The target is the S subunit of a type I restriction enzyme from Lactobacillus, the part that recognizes DNA. The site in question is a largely helical surface, with nonpolar patches set among charged residues and bordered by loops.

Target sequence: MKYRSIGEICTKITDYVANGSFKSLKENVIYTNESQGYAVLIRLTDYRNNFKGPFQYINKAGYQFLKKTKLYGGEIIISNVGTHLGTTFKAPQLDKPMSLGPNAIVIDTKYNNDYYYYFLSSPSGQDLMKTIVSGSAQPKFNKTAFKRLLVPVPPLEEQERIANIFLQIDKKIALNVQINENLLALAETIFKKYFPNVNSGKEKIGSYMANFDKFRRPIANRKRLAIQGKYRYIGAAAVNDYIDKYNFDGIYLLLGEDGSVEDKDGYPVLQYVFGKFWPNNHVHVLQGKHVSTEWLYLFFRQKKVSTIITGAVQQKISQKNLNSLTVKIPAKDELVKFDQIIQPLFTKIRANETENMELAEIKQVLFSQFFDNHREVR

The starting design is a 65-residue minibinder with three helices: SLLKRALEFLKEAGLDPEKYKEDLEEMFDFLKKNRPYFYYYGYNGYPPPNYYRYQRRFFRRFRRR

The predicted pose of the binder on its target:
């Protein structure tokens, strides 16, 4: 395996501060709101929210001032500052001009760019970048140290073949995500058609939920370091860790109890989960009772919860207040007809999520095969 | 199976699956016996804090065999 420095293989390695001094950047790069914005500054946080916004906007003069970091889509970007440094992503395609924001490096290579995108995204590439990190409170690395890192340079045909493997895996993952978004939107539309008055009732939703909060067993972060494994440890808004045991197995609805209690539009923070997992004490663990868990999920996706949130500093949705939300429960016949329609949609949603978990596992094994310890393509 | 799917990705990319079959079979068997799953946040998420350390330790054990 031939190795070269990143500096030798790149035709471009640049960042926000390459465009000028701190004073010059502050004077020339003017932040605007969306309506007055000419261009977008692309940041790690934009990648994290799937480029759904809100974005940081700049005026035309600021965009033109940032001559070295204009983005057109597909460029390799590496975050080099913060607790998530090393995160590697591609510039998106947006309807506005783009430039790279601070705290990231953009590169272009004279070889196969997708190969190096996947190498840097892999555990081997991530481990390599950790060797040049400095600082503990705000970890960072600079371009000079980054340029010196040695990377594999197999023949170009090998680079292309390896990159195409990962590109095809990622295409399937992205397709399944899109299909599931469409299936959920369809299920929501059907729910609204069947139950247009669902919020106008006098019954309490608590009579139609099974609550499993008493079976939660939170595990401190320090203890989790000693029991790493394959099962999701799930918090208020996201999977927080992976541990070697589970205490739930089945289809559940998780609803944020504290920390993350509502989204920007006043809807509860929801996670539709299935299979084996371990919830912490910051989520309510729910199933449908006399209604399907999927019906309950669709109900909460359209139910605002702002009126049942308590606390100013530590916001909370108590079990008692959650149970008190009013609902108009449909006739049993309507529920049966509805479930006959939407259960196949959720069966497909779960199958696609399972396939994506399998594709992710294949991707990680193939990262090991091609990027861990020199292995020639044959 | 996961092995079969991995070999199909290799073949579609123009690689000879037979050159990798034994190594991949051993890796998937090692995963099966040790029962790790890799995290998934969707395609744009961050991994959990310990993910890369876990993954490095896991594959280091395999490579030492």
């Amino acid at each position: 395996m031939k190795y070269r420095s990143i500096g030798e293989i790149c035709t471009k390695i640049t960042d926000y501060v390459a465009n000028g001094s701190f004073k010059s950047l502050k004077e020339n790069v003017i932040y605007t709101n969306e309506s007055q914005g000419y261009a977008v500054l692309i940041r790690l946080t934009d990648y994290r929210n799937n480029f759904k916004g809100p974005f940081q906007y700049i005026n035309k003069a600021g965009y033109q001032f940032l001559k070295k970091t204009k983005l057109y889509g597909g460029e390799i970007i590496i975050s080099n500052v913060g607790t998530h440094l090393g995160t590697t992503f591609k510039a998106p395609q947006l309807d506005k001009p783009m430039s790279l924001g601070p705290n990231a490096i953009v590169i272009d290579t004279k070889y196969n760019n997708d190969y190096y995108y996947y190498f840097l995204s892999s555990p081997s590439g991530q481990d390599l970048m950790k060797t040049i990190v400095s600082g503990s409170a705000q970890p960072k690395f600079n371009k000079t140290a980054f340029k010196r890192l040695l990377v594999p340079v197999p023949p170009l045909e090998e680079q292309e073949r390896i990159a195409n493997i990962f590109l095809q895996i990622d295409k399937k993952i992205a397709l399944n995500v899109q299909i599931n978004e469409n299936l959920l939107a369809l299920a929501e539309t059907i729910f609204k058609k069947y139950f247009p008055n669902v919020n106008s009732g006098k019954e309490k939703i608590g009579s139609y939920m099974a609550n499993f909060d008493k079976f939660r067993r939170p595990i401190a972060n320090r203890k989790r370091l000693a029991i790493q494994g394959k099962y999701r440890y799930i918090g208020a808004a996201a999977v927080n860790d992976y541990i070697d045991k589970y205490n739930f197995d089945g289809i559940y609805l998780l609803l944020g109890e504290d920390g993350s209690v509502e989204d920007k539009d006043g809807y509860p923070v929801l996670q539709y989960v299935f299979g084996k997992f371990w919830p912490n004490n910051h989520v309510h663990v729910l199933q449908g009772k006399h209604v399907s868990t999927e019906w309950l999920y669709l109900f909460f996706r359209q139910k605002k919860v702002s009126t049942i949130i308590t606390g100013a500093v530590q916001q909370k949705i108590s079990q008692k207040n959650l149970n008190s939300l009013t609902v108009k429960i449909p006739a049993k016949d309507e529920l049966v007809k509805f479930d006959q329609i939407i259960q196949p949609l959720f069966t497909k949603i779960r199958a696609n999520e399972t396939e994506n978990m399998e594709l992710a596992e294949i991707k990680q094994v193939l990262f090991s095969q091609f990027f861990d310890n020199h292995r020639e393509v044959r | 199976s996961l092995l079969k799917r991995a070999l199909e990705f290799l073949k579609e990319a123009g690689l000879d699956p037979e050159k990798y079959k034994e190594d991949l079979e051993e890796m998937f068997d090692f995963l099966k016996k040790n029962r790790p799953y890799f995290y998934y946040y969707g395609y744009n998420g961050y991994p959990p804090p310990n993910y890369y350390r876990y993954q490095r330790r896991f594959f280091r054990r395999f490579r030492r065999r």

All structures and binding outcomes here are computational predictions, not measurements. Each mutant is compared with the baseline, the best design up to that point.

What does D23Q do in the binder's second helix? The modelled interaction gets stronger, and this mutant becomes the baseline. The aspartate forms a salt bridge with target R375, whereas the glutamine hydrogen-bonds to target Q369. The longer side chain may simply reach a better partner.

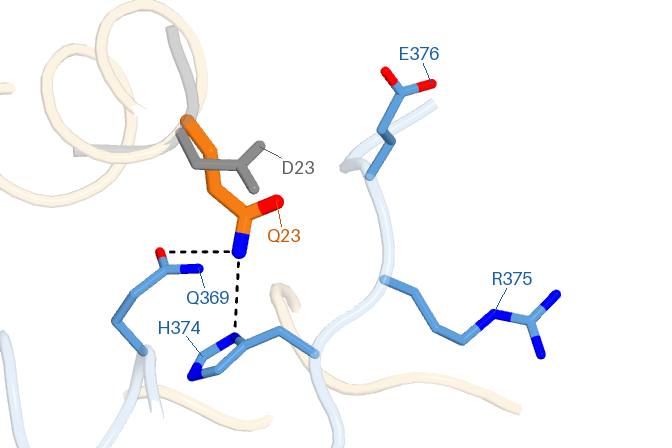
D23Q, with the old side chain in gray, the new one in orange, and target residues including Q369 and R375 in blue. Throughout, dashed lines are the polar contacts of just the one model drawn; the text follows the consensus of the predictions, so the two can differ.

How does Y43M+R56F fare? It ranks lower, so neither change is kept. The binder shifts, and its loop residue 43 moves from target V239 to E353. In the third helix, phenylalanine loses the arginine's contact with target P123 and its salt bridge to D127. Either change could be responsible.

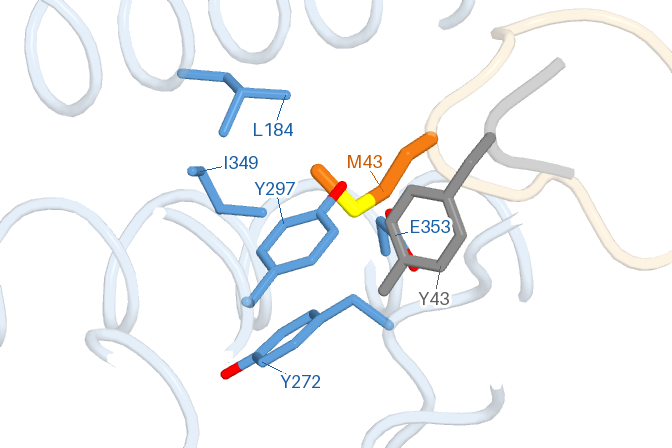
Y43M near target I349 and E353, with the old binder laid onto the new pose.

What about R56Y on its own? This mutant scores below the baseline. Tyrosine still rests against target P123 and D127 but cannot form the salt bridge, which suggests that filling this space is no substitute for a positive charge.

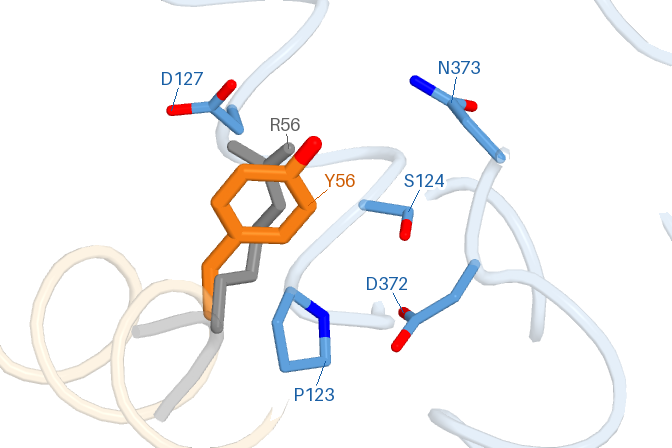
R56Y beside target P123, S124 and D127.

What happens with Q23E, which puts an acid back in the second helix? The ranking is essentially unchanged, and the baseline keeps glutamine. Both side chains hydrogen-bond to target Q369. Since glutamate has the charge of aspartate and the length of glutamine, reach appears to matter more here than charge.

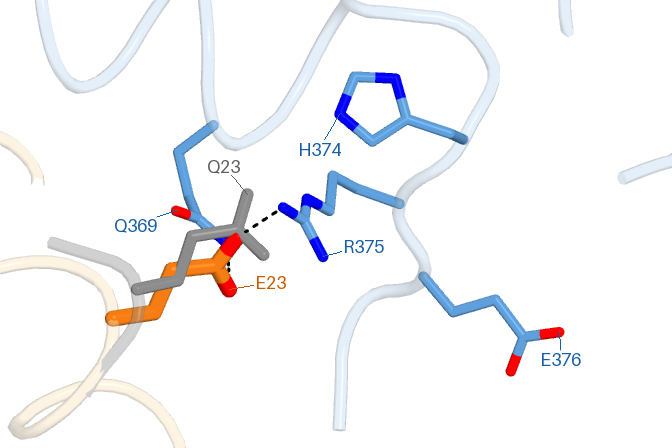
Q23E beside target Q369 and R375.

How does the binder's long loop take Y41P? The change is predicted to stabilize the complex and joins the baseline. Proline touches target A360 just as tyrosine does, while binder Y39 and N44 lose contacts with target Y242 and R48, respectively. The contacts don't explain the gain, though proline may help by restricting the loop's backbone.

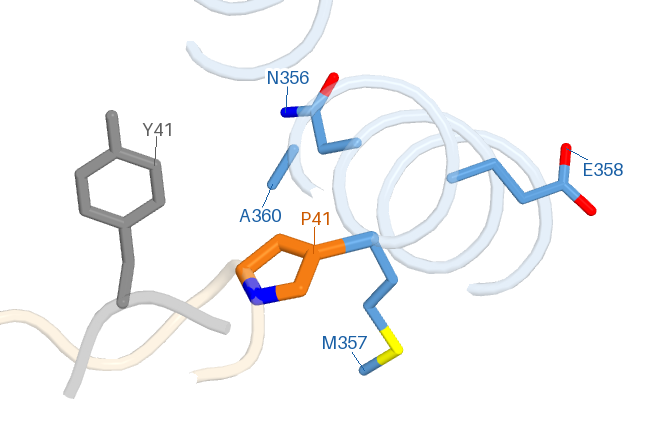
Y41P near target M357 and A360, with the old binder superimposed on the new pose.

And G45Y, further along that loop? The modelled interaction gets much weaker. The glycine backbone hydrogen-bonds to target R48, while tyrosine finds no lasting partner. Glycine allows backbone shapes that other residues resist, so the substitution may distort the loop.

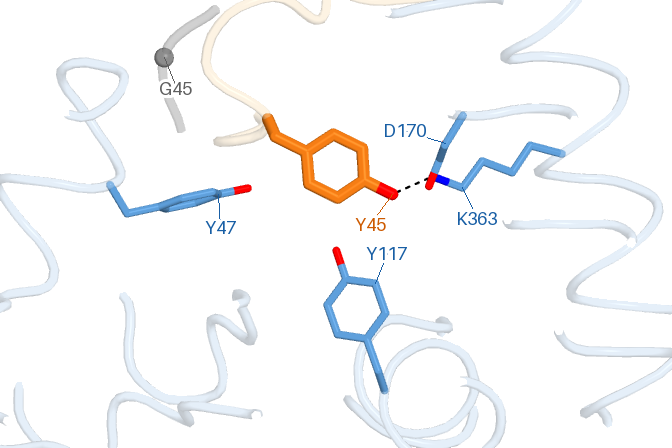
G45Y with target Y47, Y117 and K363, the old binder overlaid on the new pose.

What comes of R61A+F62I, at the end of the third helix? The pair scores below the baseline and is dropped. Binder residue 61 has no stable contact in either form, and residue 62 loses its backbone hydrogen bond to target H374. That loss is a plausible cause, but the two changes are not tested separately.

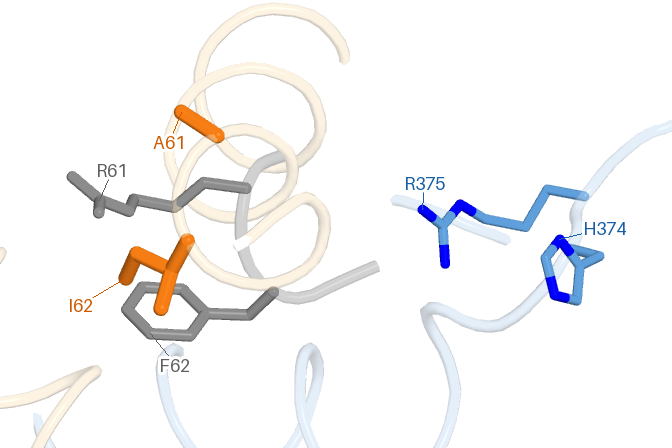
R61A+F62I near target H374 and R375.

How does R56Q, a neutral polar replacement, compare? It ranks lower. Glutamine preserves the contacts with target P123 and D127 and a hydrogen bond to S124. In the current baseline, however, arginine also forms salt bridges with target D127 and D372. As with tyrosine, the missing charge is the likely cost.

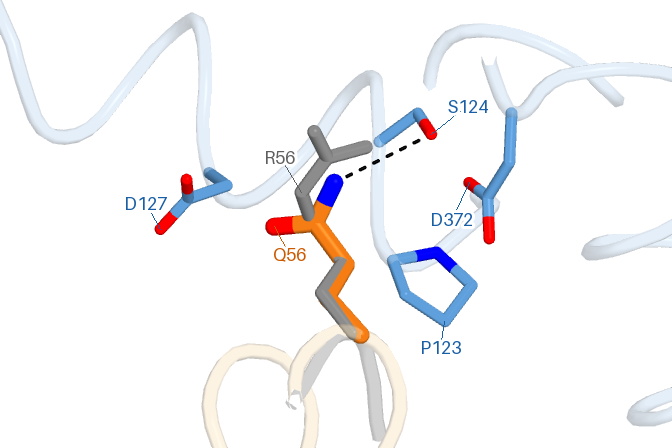
R56Q among target P123, S124, D127 and D372.

What is the effect of L10I+Q55I, in the first and third helices? The mutant scores above the baseline and replaces it. Binder I10 retains target F370 but gives up I165 and L366, and binder A6 now meets L366. Binder I55 stays against target P123, whose nonpolar ring may prefer isoleucine to glutamine. The backbone of binder G14 also gains a hydrogen bond to target R161. Neither change can be credited alone.

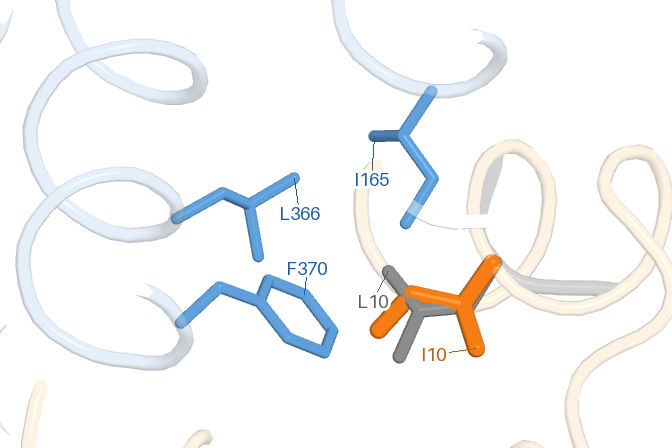
L10I beside target I165, L366 and F370.

Where does N50A, just before the third helix, land? It ranks lower than the new baseline. Asparagine only grazes target K130, while alanine sits against target D241 and Y242. Elsewhere, binder L31, Y40 and Y43 lose contacts with target E361, N356 and R232, respectively, which may outweigh the local gain.

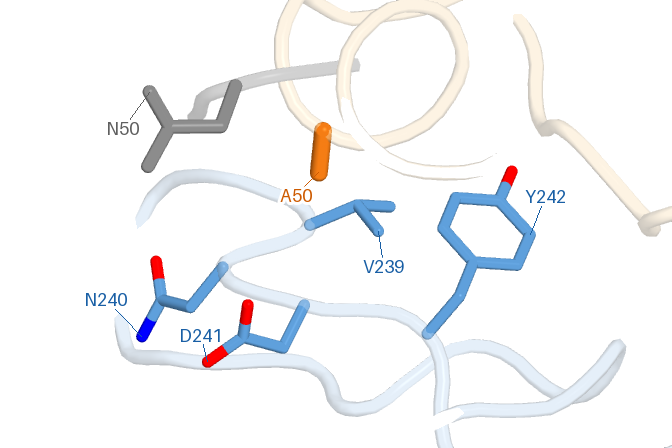
N50A near target D241 and Y242, with the old binder placed on the new pose.

What does F59L do in the third helix? It is predicted to destabilize the complex substantially. Phenylalanine lies against target V365 and S368; leucine keeps S368 but exchanges V365 for Q364. Some loop contacts also disappear. The broad ring probably covers this helical surface in a way the smaller side chain cannot.

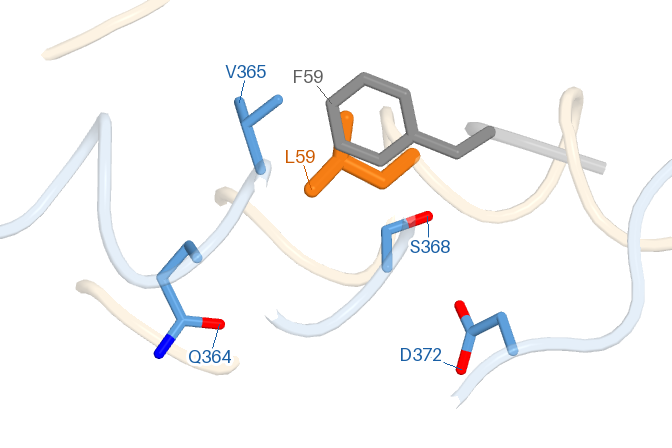
F59L against target Q364, V365 and S368.

How does the first helix respond to I10K? The mutant ranks far lower. Isoleucine contacts target F370, but with lysine the binder cannot be placed reliably, so there are no new contacts to read. A charge is presumably costly to bury in this nonpolar patch.

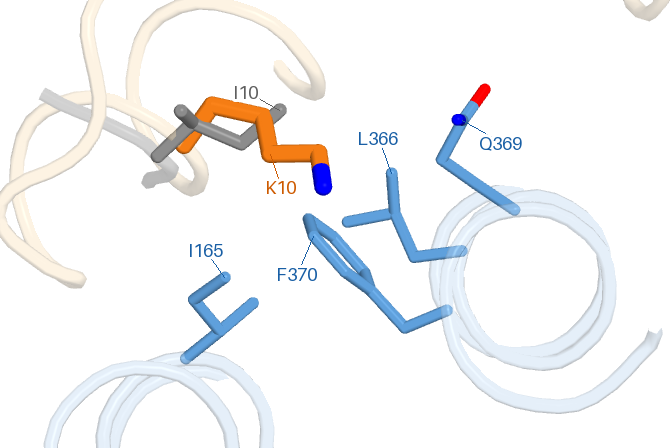
I10K near target I165, L366 and F370, with the mutant laid onto the earlier design's pose.

What about Y46S, back in the long loop? It scores far below the baseline. Tyrosine leans on target R48 and H84, whereas serine only hydrogen-bonds to R48. The salt bridge from binder R56 to target D372 is lost as well. A small polar group seems a poor replacement for the ring's surface.

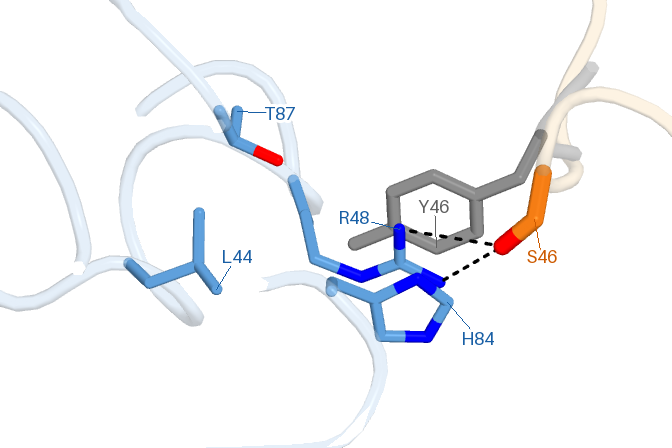
Y46S beside target R48 and H84.

And Y46R, with a longer side chain at the same position? The modelled interaction gets weaker, so tyrosine stays. Arginine loses the contact with target H84 and brings its positive charge close to target R48. Repulsion may contribute, although what both replacements have in common is the missing aromatic ring.

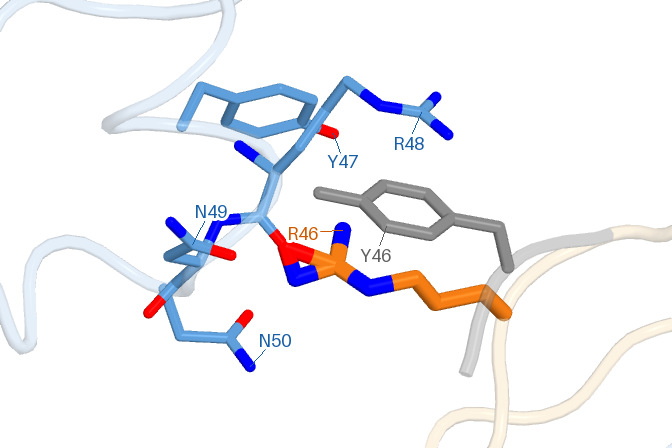
Y46R near target Y47 and R48, with the old binder overlaid on the new pose.

What follows from I55V in the third helix? The mutant scores about level with the baseline, which keeps isoleucine. Valine touches target P123 too, so either branched, nonpolar side chain appears sufficient.

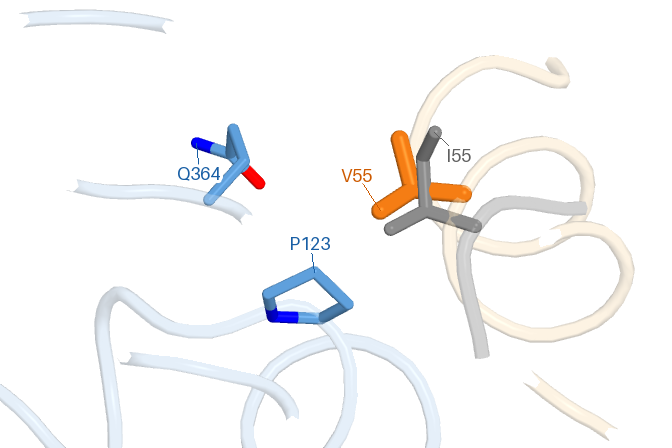
I55V beside target P123 and Q364.

How does Y37E, early in the long loop, turn out? It is predicted to destabilize the complex greatly and is set aside. Tyrosine hydrogen-bonds to target Q228 and lies along Q228 and G229. Glutamate instead meets target K276 in a shifted pose, and binder F38 comes away from target E361 and Q364. The tyrosine may help hold this stretch of loop in place.

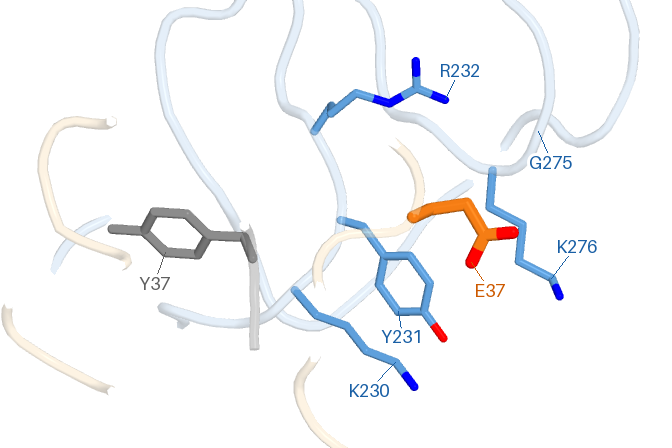
Y37E near target K230 and K276, with the old binder superimposed on the new pose.

The best design overall carries L10I+D23Q+Y41P+Q55I. It ranks far higher than the start, and its interface is predicted with confidence.

Final sequence: SLLKRALEFIKEAGLDPEKYKEQLEEMFDFLKKNRPYFYYPGYNGYPPPNYYRYIRRFFRRFRRR

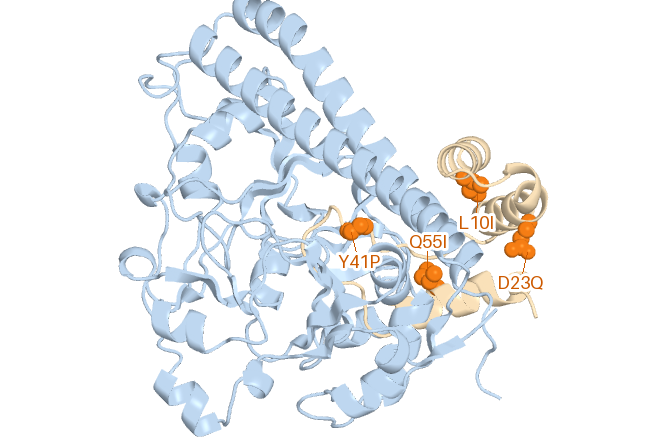
The final complex, with the target in pale blue, the binder in pale orange, and side chains that differ from the start as orange spheres.

Against this target, the predictions favor a binder with a nonpolar helical face. Binder L2, F9, I10, L24 and F28 cover the target helix carrying L359, I362, V365, L366 and F370, with an aromatic F59 alongside. Binder position 56 wants a positive charge for target D127 and D372, position 23 a glutamine or glutamate that reaches target Q369, and position 55 accepts isoleucine or valine against target P123.

In the binder's long loop, the predictions favor tyrosines at 37 and 46, proline at 41, glycine at 45 and asparagine at 50. They argue against putting lysine at 10, neutralizing 56, adding bulk at 45, or removing the rings at 37, 46 and 59.